The binder covers a largely nonpolar surface of an HNH nuclease from Streptomyces, where aromatic and aliphatic side chains from several helices are bordered by loops and charged residues. The binder is a 63-residue minibinder that lays two helices against this surface. All structures and binding outcomes here are computed from models of the complex, not measured.

Target sequence: MSMPSKWEIAQFWEQGRNRDEFAPHLSLVEPCCFACGWFSECWEEKTPRARWRRARLERAHIVPRSLGGPDTADNLLLLCRPCHEDSPDWADPRQMARWIATRAERPSKEVETFQAWFAAASEAPEFRDAVASVATEQNAQERVMDLLQGLMAQAGTHFAVGTSPGTRVAVLRTAAERIRSWDKHGMSDG

Starting binder: MTEKEKKEKIEDIEKQGKFLGAFLDAAFKDVAKEKGISDEEYEKRRDKAVKKALKKLIKEVKK

This is the structural model for those sequences.
């Protein structure tokens, strides 16, 4: 009997059963530590399965095998090495859940940046609507990313640098206005 | 800018690739699916956009 692959473990938890309790930072887009959200660098891999396979994340038992824990996806997490070394090794699965809840309050800087932009998107619902209006175009992701990079440069910032919440909302609202004008003028933004 | 400073800035930009992909998924993934774009086609477009964005930023540093 073989252990589940990292991809199979990630898929199990993404489907939502106890996800918030044991994998609060899980994203199938980026292989990430379930506890702290640290992003493993796998963007050169072409498929999600390959990205998870190559991720620098370790399989961590919720209930240790030596104490009767099974090698099934519902008893396995994916943790970066520092989180795995710090996580509890205990028969009561509630101790792992409590440790993860505490650890998740200090996520990686990448996750903090993502959460900040997600919060801004919630305050600018017109951005999602504008994205929806162009979502089927072959180049939509490229055009919107080019636009956002240009707006961020005008504000003297970029995605990885701290910006005020107000600036993030303004960027998304301005982007929404620009995207909607693409239909009226038929012009591309460079 | 020194060669050391250029290398450090390029490393920071490459870390942005992870964030940019996640950002595009948050903005586009559900909508693309609602509009009938397959997951595989969406991922190809997303990855192309991220690579283009990173190349542009790196090019500016090397000027």
């Amino acid at each position: 009997m073989s252990m589940p692959s990292k991809w199979e473990i990630a898929q199990f938890w993404e489907q939502g059963r106890n996800r918030d309790e044991f994998a609060p930072h899980l994203s199938l887009v980026e292989p990430c530590c379930f506890a702290c959200g640290w992003f493993s660098e796998c963007w050169e891999e072409k498929t999600p399965r390959a990205r998870w396979r190559r991720a620098r994340l370790e399989r961590a038992h919720i209930v240790p095998r030596s104490l009767g824990g099974p090698d099934t996806a519902d008893n396995l997490l994916l943790l970066c090495r520092p989180c795995h070394e710090d996580s509890p090794d205990w028969a009561d699965p509630r101790q792992m859940a409590r440790w993860i809840a505490t650890r998740a309050e200090r996520p990686s800087k990448e996750v903090e940046t993502f959460q900040a932009w997600f919060a801004a998107a919630s305050e600018a619902p017109e951005f999602r609507d504008a994205v929806a209006s162009v979502a089927t175009e072959q180049n939509a992701q490229e055009r919107v990313m080019d636009l956002l990079q240009g707006l961020m440069a005008q504000a003297g910032t970029h995605f990885a640098v701290g910006t005020s919440p107000g600036t993030r909302v303004a960027v998304l609202r301005t982007a929404a206005e620009r995207i909607r004008s693409w239909d009226k003028h038929g012009m591309s933004d460079g | 800018m020194t060669e050391k400073e250029k290398k450090e800035k390029i490393e920071d930009i490459e870390k942005q690739g992870k964030f940019l992909g996640a950002f595009l998924d948050a903005a586009f993934k559900d909508v693309a699916k609602e509009k009938g774009i397959s997951d595989e086609e969406y991922e190809k477009r997303r990855d192309k956009a991220v690579k283009k964005a990173l190349k542009k930023l790196i090019k500016e540093v090397k000027k």

Each candidate is built on and compared with the baseline, the best design up to that point. Replaced residues belong to the binder, and the residues they contact belong to the target.

## Candidate 1: Phe19→Val

Phe19, in helix 1, rests against Thr113, Phe114, Trp117 and Phe159. With valine, predicted affinity is about unchanged, and the baseline stays. Val19 keeps Thr113 and Phe114, drops the other aromatics and reaches Glu110. New contacts from binder Ala53 to Met145 and Gln149 may offset the losses.

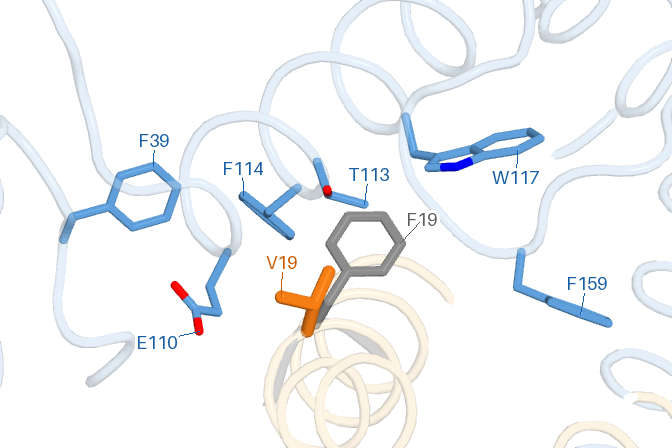
Phe19→Val near Thr113, Phe114 and Trp117, with the old side chain gray, the new one orange and target residues blue. Here and below, any dashes link polar atoms that lie close in one sampled model; the text follows the consensus of the predictions, so the two can differ.

## Candidate 2: Phe28→Ile

Phe28, in helix 1, lies among Val131, Ala135, Ala140, Gln141 and Val144. The candidate is predicted to bind worse. Isoleucine retains only Val131, so it is probably too short to fill this pocket.

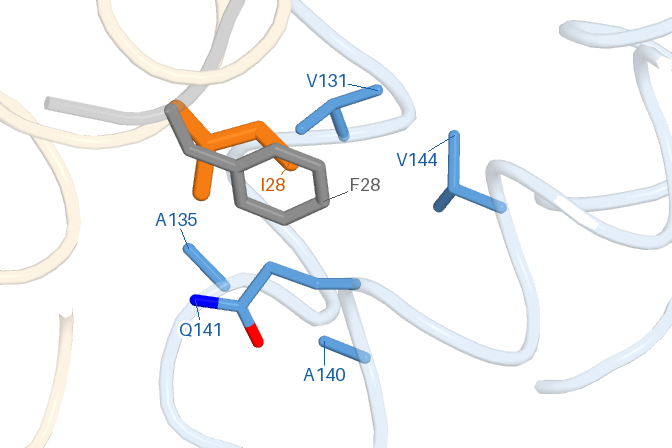
Phe28→Ile with target Val131, Ala135, Ala140, Gln141 and Val144.

## Candidate 3: Val31→Arg

Val31, further along helix 1, touches Ala132 and Ala135. Predicted affinity falls, and the model cannot place the binder reliably. A long, charged side chain likely suits this small nonpolar patch poorly.

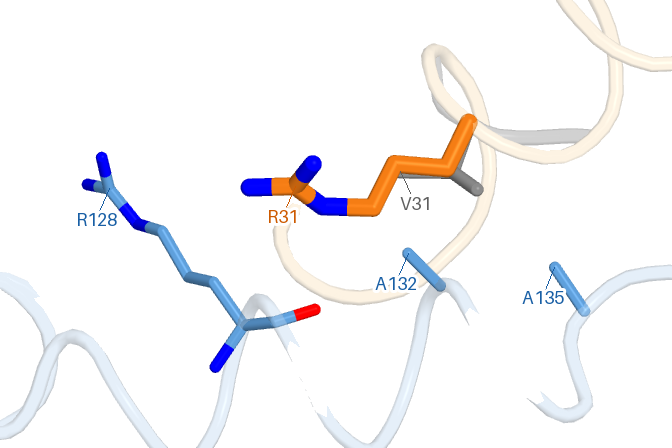
Val31→Arg with target Arg128, Ala132 and Ala135.

## Candidate 4: Leu24→Trp

Leu24 extends from helix 1 to Gln141 and Met145. The predicted effect is negative. No dependable binding arrangement emerges, perhaps because the indole ring is too bulky for the space.

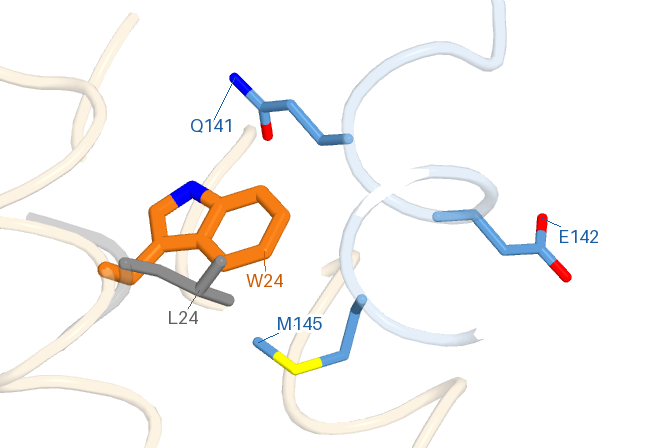
Leu24→Trp with target Gln141, Glu142 and Met145.

## Candidate 5: Val31→Ala

This replacement shortens the side chain that meets Ala132 and Ala135. It is predicted to be tolerated, with no real gain, so valine stays. Ala31 touches only Ala132, and binder Glu34 loses its salt bridge to Arg128. The position seems to accept a small nonpolar residue more readily than a large charged one.

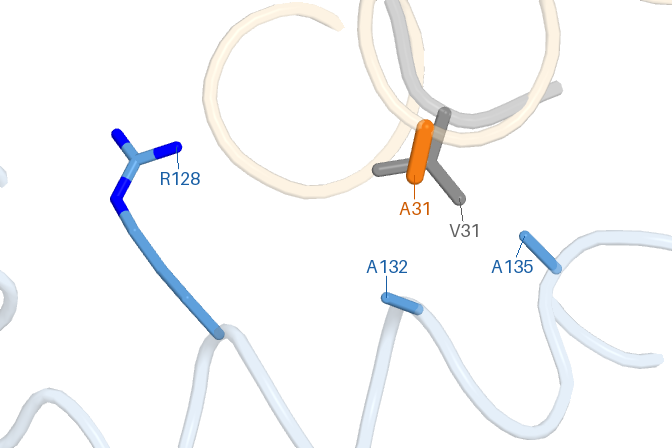
Val31→Ala with target Arg128, Ala132 and Ala135.

## Candidate 6: Gln16→Asn, Ala22→Tyr, Ala26→Asp, Ala49→Met

In helix 1, Gln16 hydrogen-bonds to His158, while Ala22 and Ala26 both touch Phe114. Ala49, in helix 2, meets Gln141 and Glu142. Predicted affinity rises, and all four replacements enter the baseline.

The binder shifts on the target. Tyr22 contacts Val29, Glu30 and Phe114, hydrogen-bonding to Glu30 and the Val29 backbone. Asp26 forms a salt bridge with Arg128, Met49 adds Met145, and Asn16 only grazes Phe159 and Ala160. Binder Lys15 and Lys18 now pair with Glu110 and Glu30, respectively. Fuller packing and matched charges plausibly help, but no single replacement can take the credit.

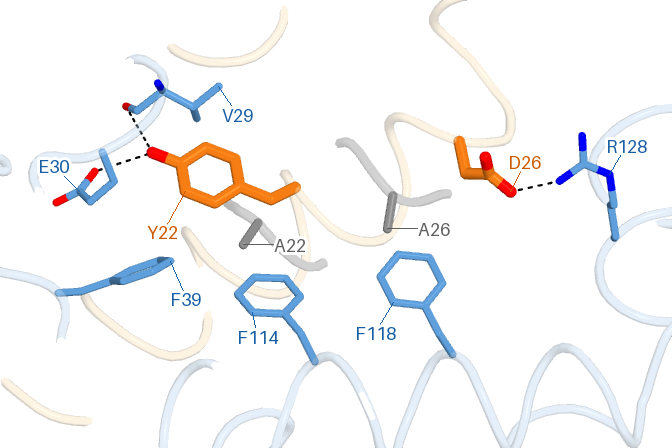
Ala22→Tyr and Ala26→Asp with target Val29, Glu30, Phe114 and Arg128.

## Candidate 7: Ala27→Tyr, Lys35→Phe, Met49→Lys, Leu57→His

In helix 1, Ala27 touches Val131 and Lys35 hydrogen-bonds to the Thr136 backbone. In helix 2, Met49 lies against Gln141, Glu142 and Met145, and Leu57 against Gln149. The set is predicted to be severely damaging, leaving the binder's position uncertain. Crowding by Tyr27 or loss of the Lys35 bond could contribute, though the effects cannot be separated.

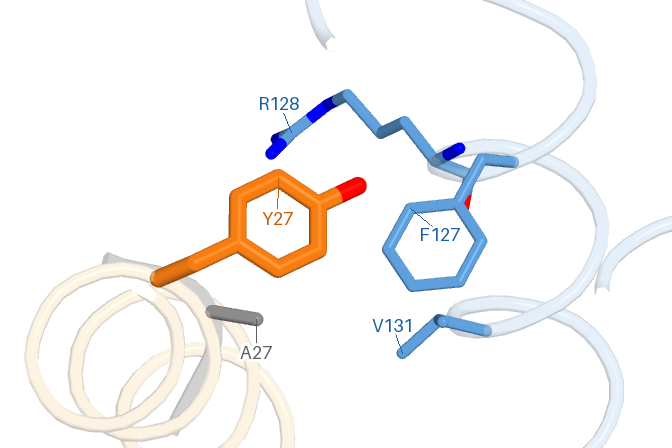
Ala27→Tyr with target Phe127, Arg128 and Val131.

## Candidate 8: Gly21→Pro

Gly21 sits within helix 1 and makes no lasting contact with the target. Predicted affinity decreases sharply, and the complex cannot be modelled with confidence. Proline lacks a backbone amide hydrogen and probably distorts the helix that presents the neighboring interface residues.

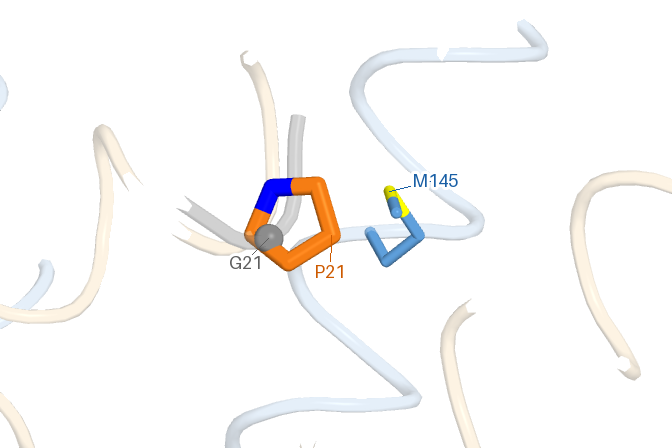
Gly21→Pro near target Met145.

## Candidate 9: Lys35→Thr

Lys35 donates a hydrogen bond to the backbone of Thr136, in a target loop. The threonine variant is predicted to bind worse. Thr35 has no consistent partner, presumably for lack of reach, and a new salt bridge from binder Lys56 to Asp146 does not appear to compensate.

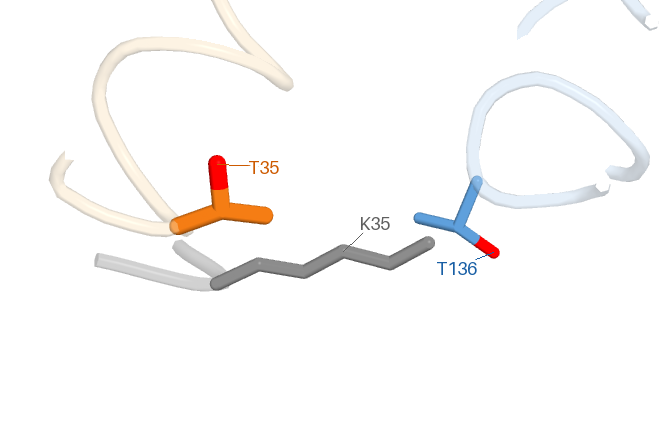
Lys35→Thr beside target Thr136.

## Candidate 10: Phe19→Glu

In the current baseline, Phe19 contacts Phe39, Glu110 and Phe114. Here the predicted effect is negative. Glu19 touches only Thr113, although binder Leu20 gains Trp117. A carboxylate is likely unwelcome among aromatic rings and close to the like charge of Glu110.

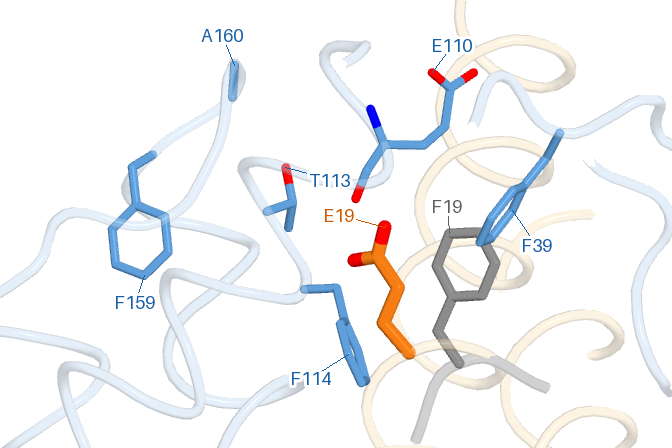
Phe19→Glu with target Phe39, Glu110, Thr113 and Phe114.

## Candidate 11: Leu24→Lys

Leu24 now nestles among Phe127, Val144 and Met145. Predicted affinity falls steeply, and no trustworthy binding geometry results. Lysine would probably bury a charge in a hydrophobic pocket. Together with the tryptophan result, this suggests that both size and nonpolar character matter here.

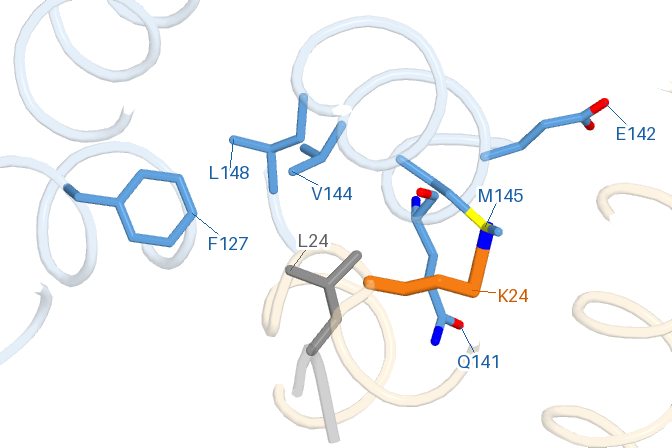
Leu24→Lys, overlaid on the baseline's pose, with target Phe127, Val144, Met145 and Leu148.

## Candidate 12: Tyr22→Trp

Tyr22 lies against Val29, Glu30 and Phe114, with hydrogen bonds to Glu30 and the Val29 backbone. Predicted affinity holds roughly level, so tyrosine stays. Trp22 loses those bonds but contacts Glu30, Phe39 and Phe114, while binder Phe23 gains Leu148. Aromatic packing may make up for the missing polar interactions.

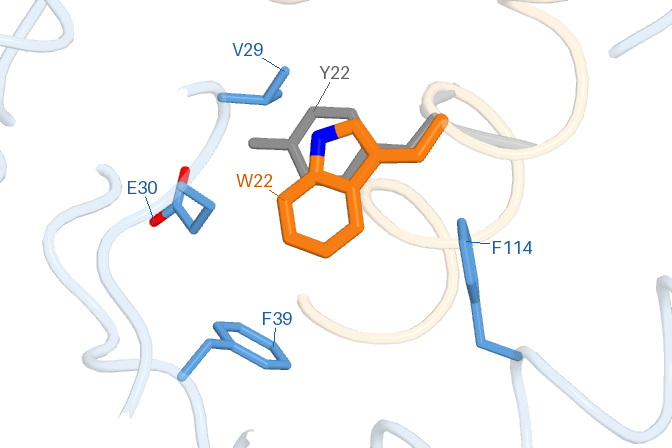
Tyr22→Trp with target Val29, Glu30, Phe39 and Phe114.

## Candidate 13: Leu54→Ile

Leu54, in helix 2, has no persistent target contact. The replacement is predicted to be advantageous and joins the baseline. Ile54 merely brushes Trp43. Binder Phe19 gains Trp117 but loses Phe39 and Glu110, and binder Lys15 loses its salt bridge. These contacts do not explain the improvement.

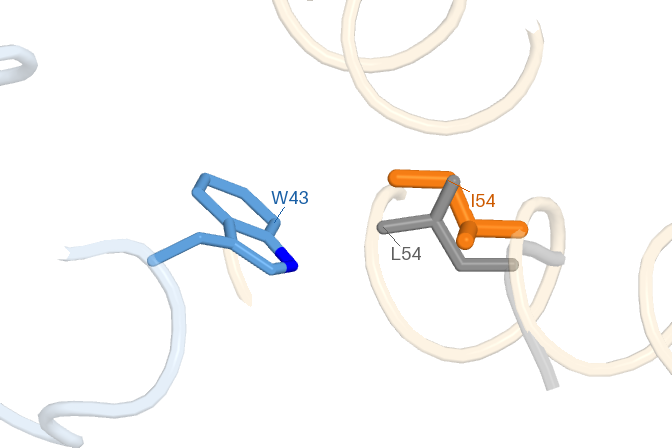
Leu54→Ile near target Trp43.

## Candidate 14: Tyr22→Asp, Phe23→Trp, Asp47→Glu, Lys52→Arg

Tyr22 contacts Val29, Glu30 and Phe114, and its helix 1 neighbor Phe23 is enclosed by Trp117, Phe118, Ala121, Phe127, Leu148 and Leu172. In helix 2, Asp47 pairs with Arg51 and Lys52 with Glu142. The candidate is predicted to bind far worse, and its placement is unresolved. Asp22 might repel Glu30 and Trp23 might overfill its pocket, whereas the other replacements preserve charge. None is tested alone.

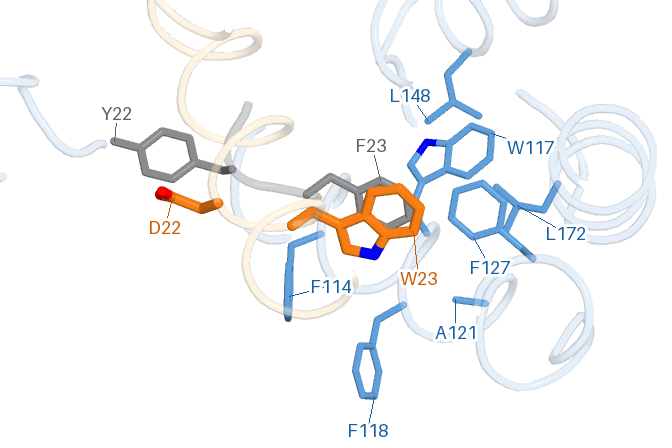
Phe23→Trp and Tyr22→Asp with target Phe114, Trp117, Phe118, Phe127 and Leu148.

## Candidate 15: Phe19→Val

Phe19 at this stage touches Phe114, Trp117, Met152 and Phe159. With valine, predicted affinity increases, and the replacement is carried forward. Val19 sits against Phe39, Thr113 and Phe114. Binder Lys15 regains its salt bridge with Glu110, and binder Asp26 meets Phe118. The same replacement is neutral in the starting design, so the smaller nonpolar side chain probably helps only with the shifted pose or the intervening replacements.

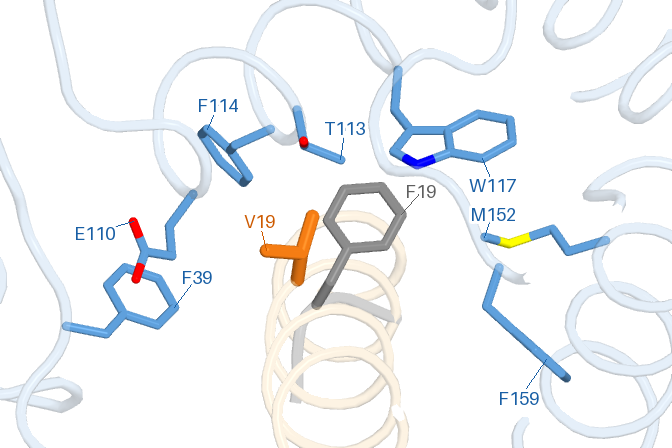
Phe19→Val with target Phe39, Glu110, Thr113, Phe114 and Trp117.

## Candidate 16: Val50→Ile

Val50, in helix 2, leans on Trp43. The predicted effect is neutral, and valine is kept. Ile50 touches the same tryptophan while binder Leu24 loses Leu148, so the extra carbon seems to add nothing useful.

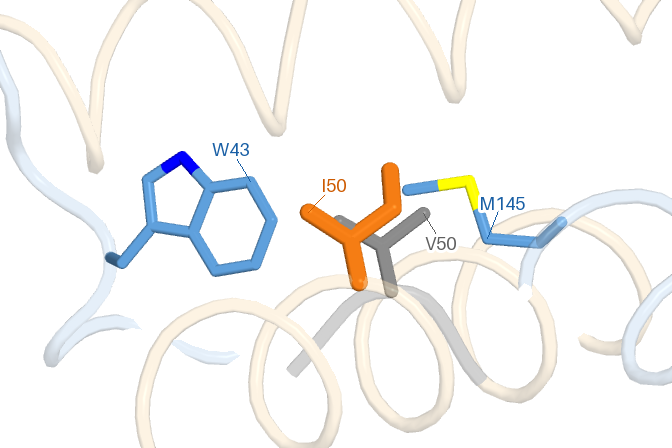
Val50→Ile with target Trp43 and Met145.

## The resulting design and the target's preferences

Candidate 15 is the best design overall and is predicted to bind far better than the start, with a confidently modelled interface. It carries Gln16→Asn, Phe19→Val, Ala22→Tyr, Ala26→Asp, Ala49→Met and Leu54→Ile.

Final binder: MTEKEKKEKIEDIEKNGKVLGYFLDDAFKDVAKEKGISDEEYEKRRDKMVKKAIKKLIKEVKK

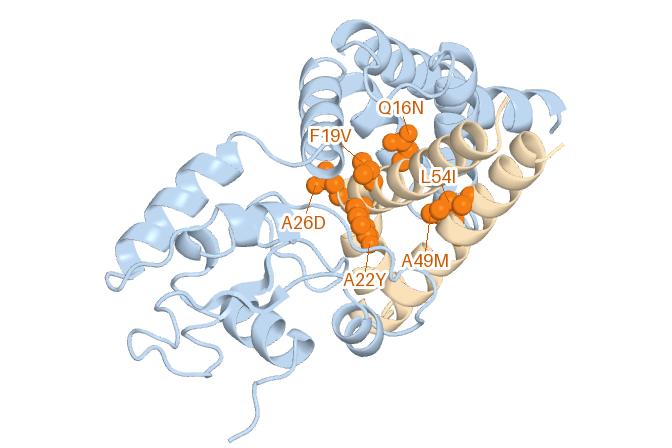
The final complex, with the target pale blue, the binder pale orange and side chains that differ from the start as orange spheres.

The predictions favor a hydrophobic core on an unbroken helix 1. Binder Leu24 fits among target Phe127, Val144, Met145 and Leu148, and binder Phe28 spans the pocket from Val131 to Val144. Binder Leu20 and Phe23 cover target Trp117 and its neighbors, though neither is varied alone. Position 19 suits a nonpolar residue, with valine preferred in the later baseline. Position 22 accepts tyrosine or tryptophan, and position 31 valine or alanine. From helix 2, Met49 and Val50 cover target Met145 and Trp43, respectively.

Around this core, the favored design matches charges: binder Lys15 with target Glu110, Lys18 with Glu30, Asp26 with Arg128, Asp47 with Arg51 and Lys52 with Glu142. Position 35 appears to need a long hydrogen-bond donor that reaches the target's Thr136 backbone.

The predictions argue against glutamate at binder position 19, proline at 21, lysine or tryptophan at 24, a shorter side chain such as isoleucine at 28, and arginine at 31. They also suggest retesting a neutral replacement once the pose has shifted.